# Reading an antibody interface on a bacterial acylphosphatase

The surface this antibody Fv covers on bacterial acylphosphatase runs along a helix and spreads onto neighbouring loops and strands, mixing hydrophobic patches with charged side chains. Every structure and binding outcome here comes from computational prediction, with nothing measured.

Target: MTERQRRYFLVAGRVQGVGFRYFTRATACELGLGGFVRNRPDGLVEIEVEGEVVAMGEFEKAVRKGPPGARVETFTTEPRPLAASSPREFTIAV

Starting design: VH: EVQLQQSGADLVKPGASVKLSCTASGFTFINKFMHWVKQRPEQGLEWIGRIYPMFGQTKYDPKFQGKATITTDTSSNTAYLQLSSLTSEDTAVYYCASQDLKPTAGMDYWGQGTSVTVSS VL: DIQMTQSPASLSASVGETVTITCRASGNINYRLAWYQQKQGKSPQLLVYSADRLADGVPSRFSGSGSGTQYSLKINSLQPEDFGSYYCQHFKLGLITFGGGTKLEIK

Modelled complex:
Amino acid sequence: MTERQRRYFLVAGRVQGVGFRYFTRATACELGLGGFVRNRPDGLVEIEVEGEVVAMGEFEKAVRKGPPGARVETFTTEPRPLAASSPREFTIAV
Amino acid sequence: EVQLQQSGADLVKPGASVKLSCTASGFTFINKFMHWVKQRPEQGLEWIGRIYPMFGQTKYDPKFQGKATITTDTSSNTAYLQLSSLTSEDTAVYYCASQDLKPTAGMDYWGQGTSVTVSS
Amino acid sequence: DIQMTQSPASLSASVGETVTITCRASGNINYRLAWYQQKQGKSPQLLVYSADRLADGVPSRFSGSGSGTQYSLKINSLQPEDFGSYYCQHFKLGLITFGGGTKLEIK
Repeated sequence: MTERQRRYFLVAGRVQGVGFRYFTRATACELGLGGFVRNRPDGLVEIEVEGEVVAMGEFEKAVRKGPPGARVETFTTEPRPLAASSPREFTIAV
Repeated sequence: EVQLQQSGADLVKPGASVKLSCTASGFTFINKFMHWVKQRPEQGLEWIGRIYPMFGQTKYDPKFQGKATITTDTSSNTAYLQLSSLTSEDTAVYYCASQDLKPTAGMDYWGQGTSVTVSS
Repeated sequence: DIQMTQSPASLSASVGETVTITCRASGNINYRLAWYQQKQGKSPQLLVYSADRLADGVPSRFSGSGSGTQYSLKINSLQPEDFGSYYCQHFKLGLITFGGGTKLEIK
């Protein structure tokens, strides 16, 4: 229950210009997760997120669906090392 | 200055519905969680649910599923709480509150509360 | 679903005393806890978020602490305006639960 993980997500499809980053931040905040979301120049959205495993599962489920107006076509994920200290912020990065 | 201004007190009959309003000023309403909280006389706080106005997404405490409906009108910076099939157990003060989109943020701004009295 | 037990339910104290209010969870809540003050006839006001962070404008005599399943709100050198009700609040997976409250009364 209190096990923690950090993961990277790479999201493709109609995912930029549709509020995807705001949706991702709201989802992370509601689930108590830290990290960041960023638009990539190649049209993808990348996410790095850390927290409790159950909340991370709910986060992934929500982001795979995306907000109204988005269409997630591909979704890849990989593990990342935990941050040196647990993040208390989730940001929309540049 | 951030303010949440709620609608005035209501006296309603059992079985009716009521719709409460909460109008925000001094912040970007669309990009906050907006919560509704119930407090029965001489009792504690109960979370009803919240809405994320940007997408109209709601979440409710299971006890309020079917009782409460939260909506927004983003053009007027107003959140609404509709309560249906009123009973004496719905007699309470209802608060709206805003929450920043940060992990572990609290509800930092509260409306003044709206008293609803359900009289038989 | 996490149950929150807030204690004590009521507390009498004198101005100048130090008091502590405790909120215990049935499972690890990992700093996902806030504290609110509600004065008689008024709206709740946020005191502490993220377990140990003071909200803007809150006097430094208030402090939050804790970890895991047990969290506390401490009020040093109690002032007349501190009397009222206090609530802890937890969230998990988007659901929010308030503690049962603590009524702090003047002795």

Numbering is sequential along each chain. Binder residues carry VH or VL, and all others belong to the target. Each step mutates the running best and is compared with it.

## The helix and its flanking loops

Step 1. True or false: VL S50E/L93V would outperform the running best.

Result: False, it is predicted to fall far behind. Originally, VL S50 hydrogen-bonds to R88 and VL L93 rests on L31, V54 and A55. The variant has no reliable pose to explain the drop.

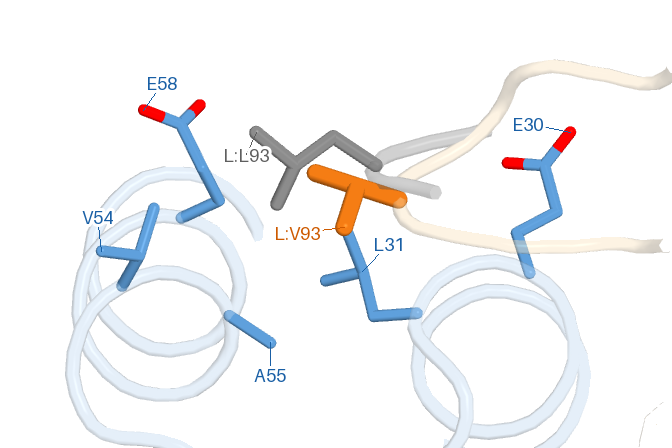
VL L93V near L31, V54 and A55, with the old side chain gray, the new one orange and target residues blue. These views use one predicted model apiece and draw its polar contacts as dashes; the description keeps to bonds found in a majority of the models.

Step 2. Good or bad for binding: VH Y52F with VL N30Y?

Result: Bad, the prediction says. VH F52 still packs on A26, and VL Y30 reaches T2 and E52, which asparagine hardly engaged. However, VL S50 loses its hydrogen bond to R88, so the gains may come at a price.

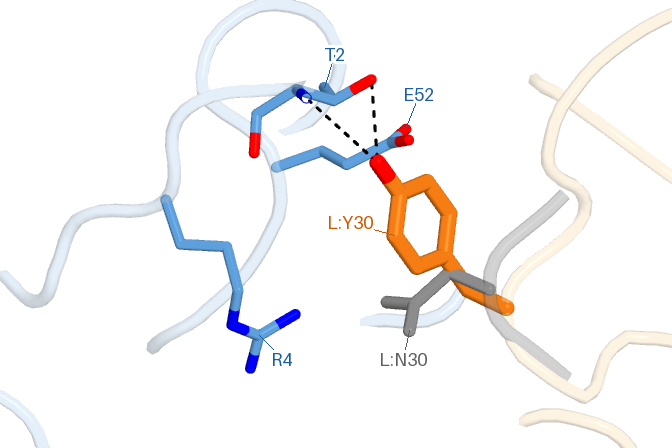
VL N30Y beside T2, R4 and E52.

Step 3. Suppose we swap in VH Y52S and VL R53N. Is that an upgrade?

Result: No, a large predicted downgrade. The mutations remove a ring from A26 and a positive charge from beside R88. Without a dependable pose, their effects remain unclear.

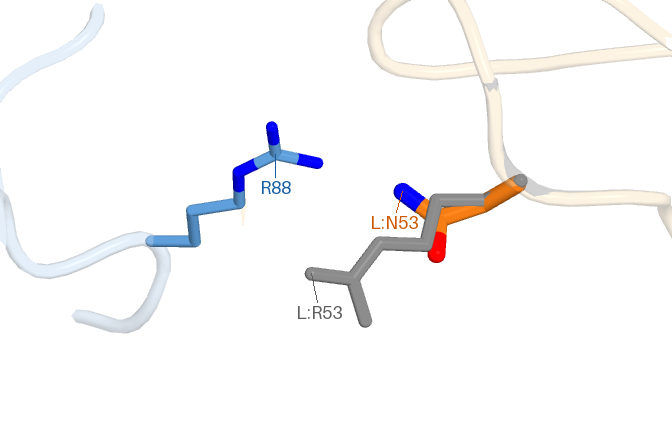
VL R53N near R88, with the variant laid onto the earlier pose.

Step 4. True or false: VH Y52R with VL N30T would beat the running best.

Result: False, they are predicted to tie. VH R52 keeps the A26 contact, hydrogen-bonds to T27 and forms a salt bridge with E30. VL T30 makes no lasting contact, and lost packing on Y22 and F23 may offset the gains.

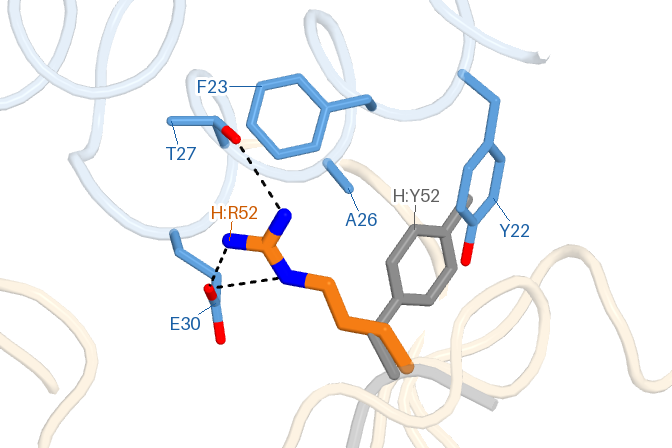
VH Y52R beside A26, T27 and E30.

Step 5. Good or bad for binding: VL F91R/L93Q?

Result: Bad, as modelled. VL position 91 only grazes the target with either residue. VL Q93 keeps L31 but loses V54 and A55, suggesting that a polar amide suits this hydrophobic patch poorly.

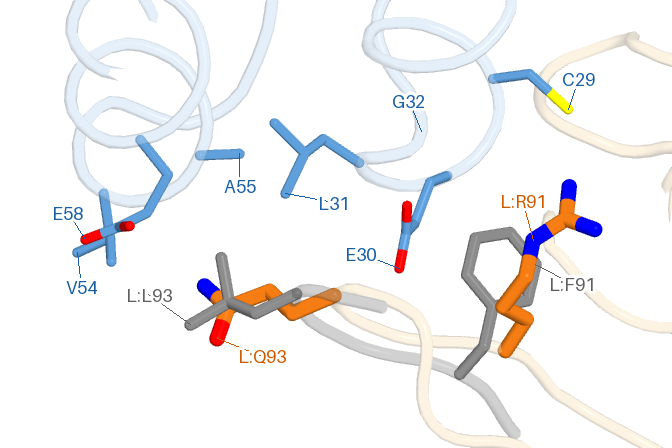
VL F91R/L93Q near E30, L31, V54 and A55.

Step 6. Would swapping in VH Y52S and VL G94S be an upgrade?

Result: No, predicted binding drops sharply. VL G94 in the running best makes a backbone hydrogen bond with E30, where a side chain might intrude. The variant's pose is too uncertain to test that idea.

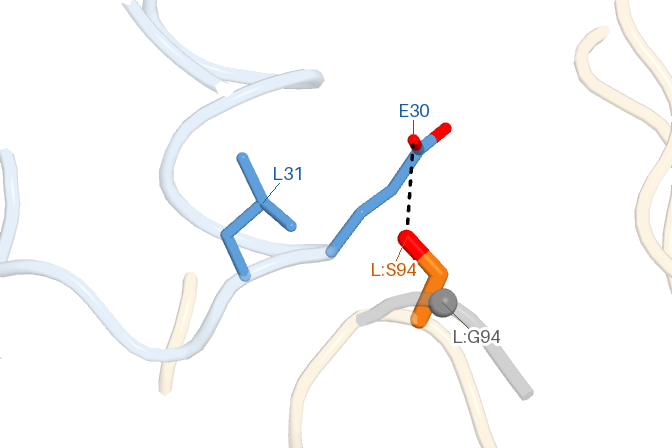
VL G94S beside E30 and L31.

Step 7. True or false: VH F55M with VL R53Q would outperform the running best.

Result: False, it is expected to underperform. VH F55 lies against G19, F23, P67 and P68, while methionine keeps only G19 and P67, perhaps for want of a flat ring. VL Q53 removes a like charge but scarcely reaches R88.

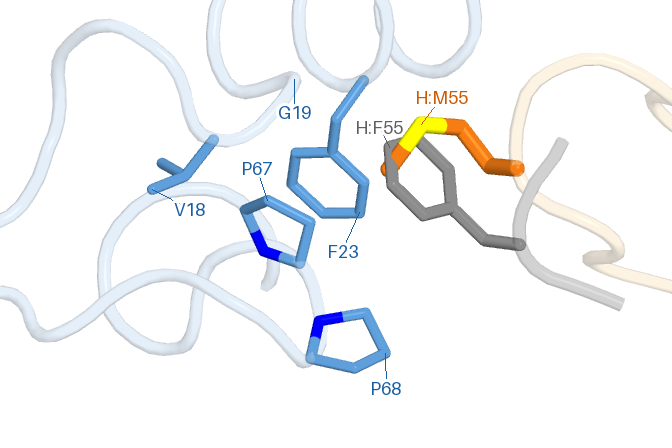
VH F55M among G19, F23, P67 and P68.

Step 8. Good or bad for binding: VH L101V with VL R53N?

Result: Bad, by prediction. VH V101 adds R25 and C29 to its A26 contact, but VL N53 lets go of R88. VH P103 also slips off G32 and R88, and VL L93 off L31, which may outweigh the new packing.

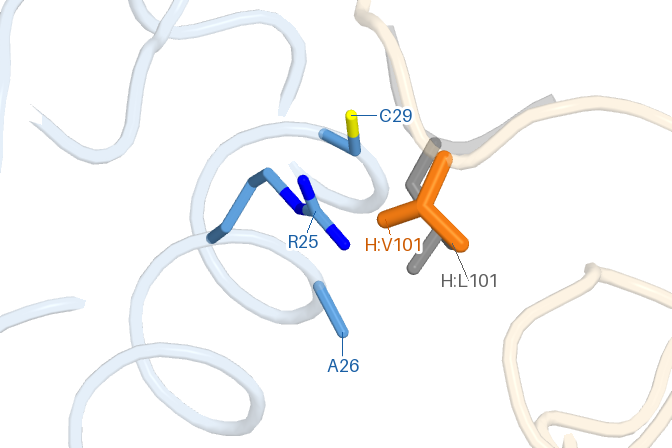
VH L101V against R25, A26 and C29.

## Charged side chains around the site

Step 9. Suppose we swap in VH N31D and VL R32Q. Is that an upgrade?

Result: Yes, a predicted upgrade, and both mutations carry forward. VH D31 stays on Y22 and adds a salt bridge to R25, while VH K59 gains one to E30. VL Q32 gives up arginine's bridge to E52. The new charge pairs may help, though neither mutation is tested alone.

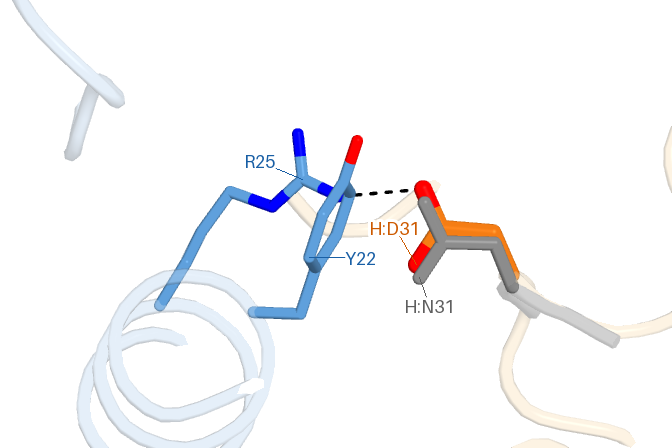
VH N31D beside Y22 and R25.

Step 10. True or false: VL R53P/F91E would beat the new running best.

Result: False, it is predicted to do far worse. VL P53 leaves R88, and VL E91 trades packing on G32 for a potentially repulsive spot near E30. VH P103 also loses C29, G32 and L33.

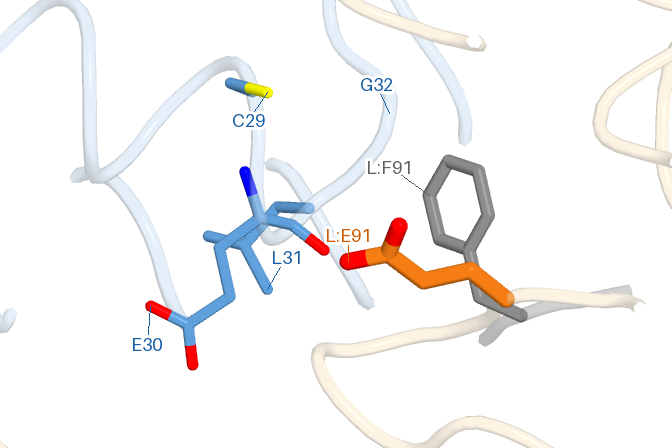
VL F91E near C29, E30 and G32.

Step 11. Good or bad for binding: VH R50K with VL Y31K?

Result: Neither, in the prediction. VH K50 preserves the salt bridge to E30, so either positive side chain seems workable. VL K31 loses tyrosine's faint touch on R88. VL S50 and VL D52 lose their bonds to R88, perhaps balanced by VH K102 pairing with E89.

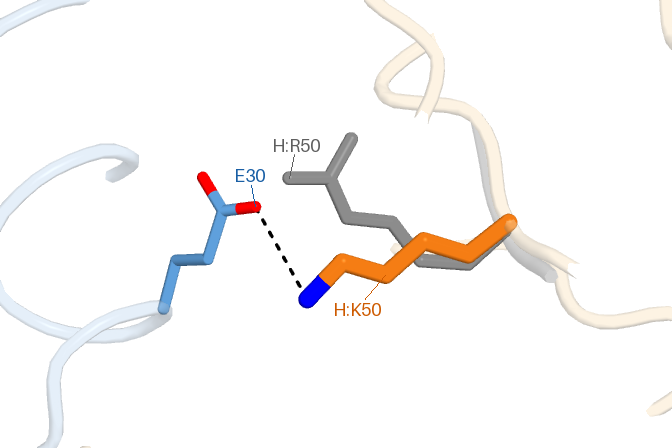
VH R50K facing E30.

Step 12. Would swapping in VH M54I and VL N30L be an upgrade?

Result: No, a predicted downgrade. VH I54 packs on Y22 as methionine does, and VL L30 exchanges a brush with R4 for packing on E52. These contacts do not explain the decline.

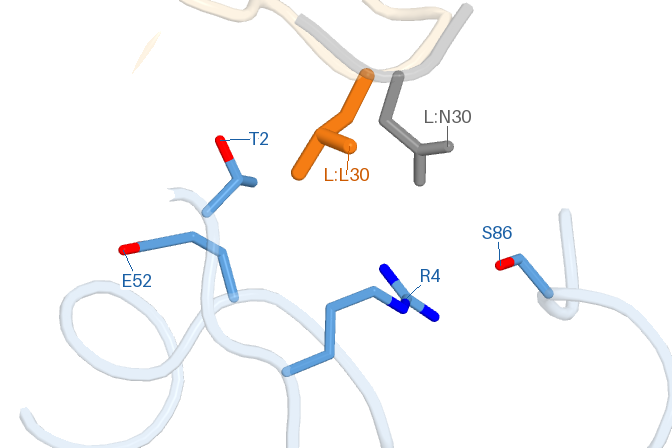
VL N30L near R4 and E52.

Step 13. True or false: VH F55W with VL K92R would outperform the running best.

Result: False, it trails badly in the prediction. VL R92 turns a marginal contact with E52 into a salt bridge. Yet VH W55 loses F23, as does VH Q57, so the larger ring may fit poorly.

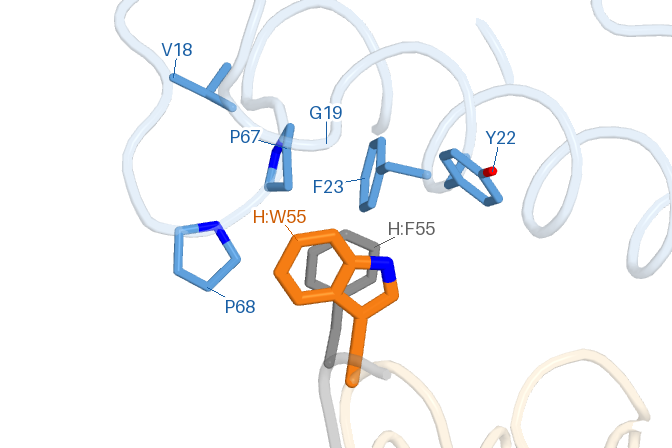
VH F55W among G19, F23, P67 and P68.

## The CDR3 loops and the end of the helix

Step 14. Good or bad for binding: VH Y52S/P103L?

Result: Very bad, as computed. VH S52 no longer holds A26. VH P103 nestles against C29, G32, L33, R88 and E89, whereas leucine merely skims C29. Every variant with VH Y52S fares much worse, which casts suspicion on it, although it never appears alone.

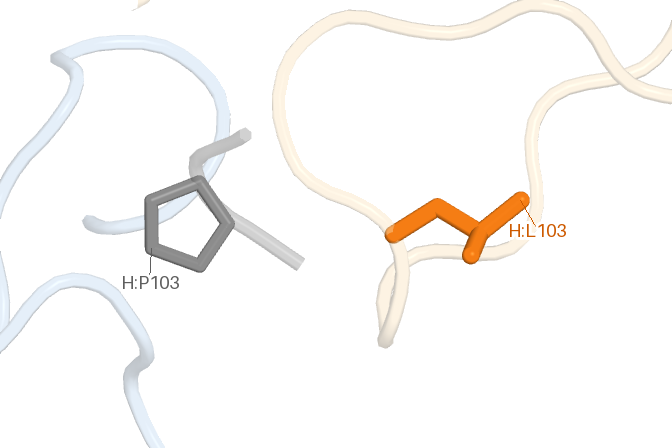
VH P103L, with the old binder laid onto the new pose and no target residue close enough to draw.

Step 15. Suppose we swap in VH P103N/T104R. Is that an upgrade?

Result: Yes, a predicted upgrade, and both join the running best. VH N103 keeps only E89 from proline's contacts, and VH position 104 shifts its light touch from R88 to C29. VH L101 now packs on A26 and C29, and VL Q32 on G32, though VH D31 loses its bridge to R25. The loop may settle better, but the contacts give no firm explanation.

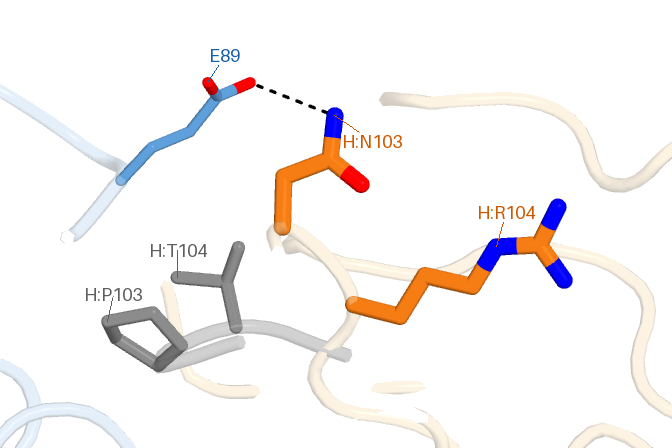
VH P103N/T104R near E89, with the old binder laid onto the new pose.

Step 16. True or false: VH Y52I with VL L93Y would beat the running best.

Result: False, it is expected to underperform. VH I52 loses A26. VL Y93 keeps L31 and A55 and adds a backbone hydrogen bond with E30, but misses V54. Either packing loss could matter.

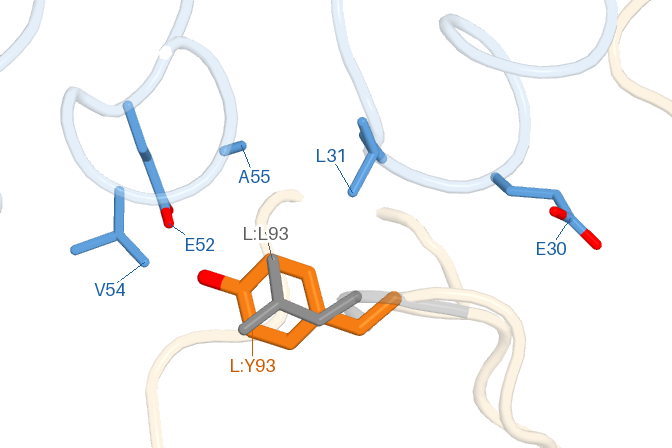
VL L93Y near E30, L31, V54 and A55.

Step 17. Good or bad for binding: VH R50N with VL G94P?

Result: Very bad, by prediction. Neutral VH N50 cannot keep the salt bridge to E30, and VL P94, lacking a backbone NH, loses the hydrogen bond to that same residue. VL L93 also leaves L31 and A55.

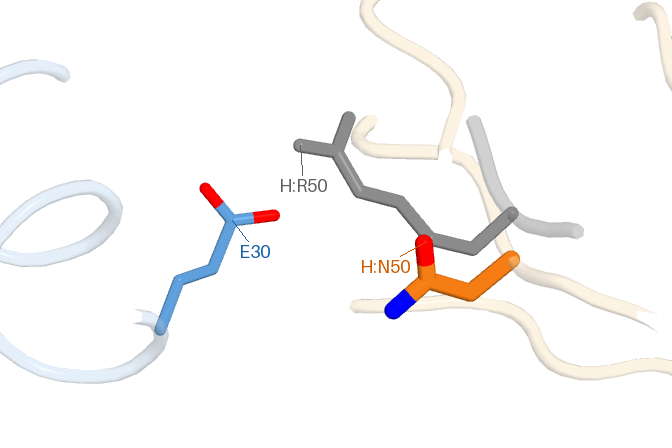
VH R50N facing E30.

## What this surface wants

The best design is the one from step 15, with VH N31D/P103N/T104R and VL R32Q. It is predicted to bind far better than the start, with a confidently modelled interface.

Final design: VH: EVQLQQSGADLVKPGASVKLSCTASGFTFIDKFMHWVKQRPEQGLEWIGRIYPMFGQTKYDPKFQGKATITTDTSSNTAYLQLSSLTSEDTAVYYCASQDLKNRAGMDYWGQGTSVTVSS VL: DIQMTQSPASLSASVGETVTITCRASGNINYQLAWYQQKQGKSPQLLVYSADRLADGVPSRFSGSGSGTQYSLKINSLQPEDFGSYYCQHFKLGLITFGGGTKLEIK

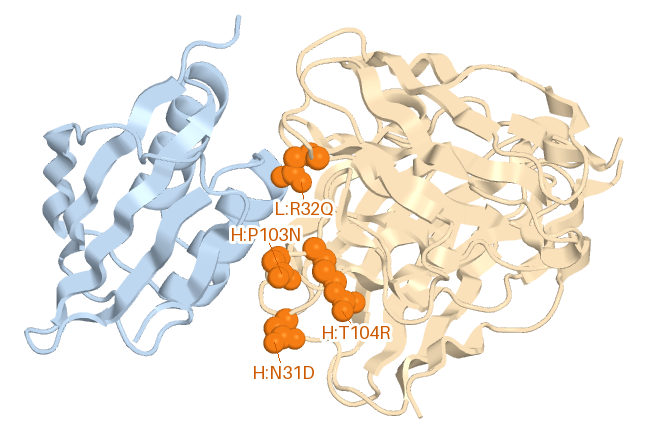
The final complex, with the target pale blue, the binder pale orange and side chains that differ from the start as orange spheres.

Because the mutations come in pairs, preferences at single positions are inferences. The predictions favor holding E30 with a positive side chain at VH 50 and the backbone of VL G94, alongside packing from VH F33. They favor phenylalanine at VH 55 for F23 and the P67/P68 loop, and leucine at VL 93 for L31, V54 and A55. Along the helix, VH D31 and VH M54 cover Y22, VH L101 covers A26 and C29, and tyrosine or possibly arginine at VH 52 reaches A26.

At the rim, the favored design pairs VL D52 with R88, VL R53 with E89 and VL K92 with E52. It also sets polar VH N103 against E89, with VH R104 next door, and VL Q32 against G32.

The predictions argue against serine or isoleucine at VH 52, a neutral residue at VH 50, a charge at VL 91, and replacing VH F55, VL R53, VL L93 or VL G94 with the alternatives tried. Above all, they discourage gaining a contact at the edge while giving up the hydrophobic packing or the grip on E30.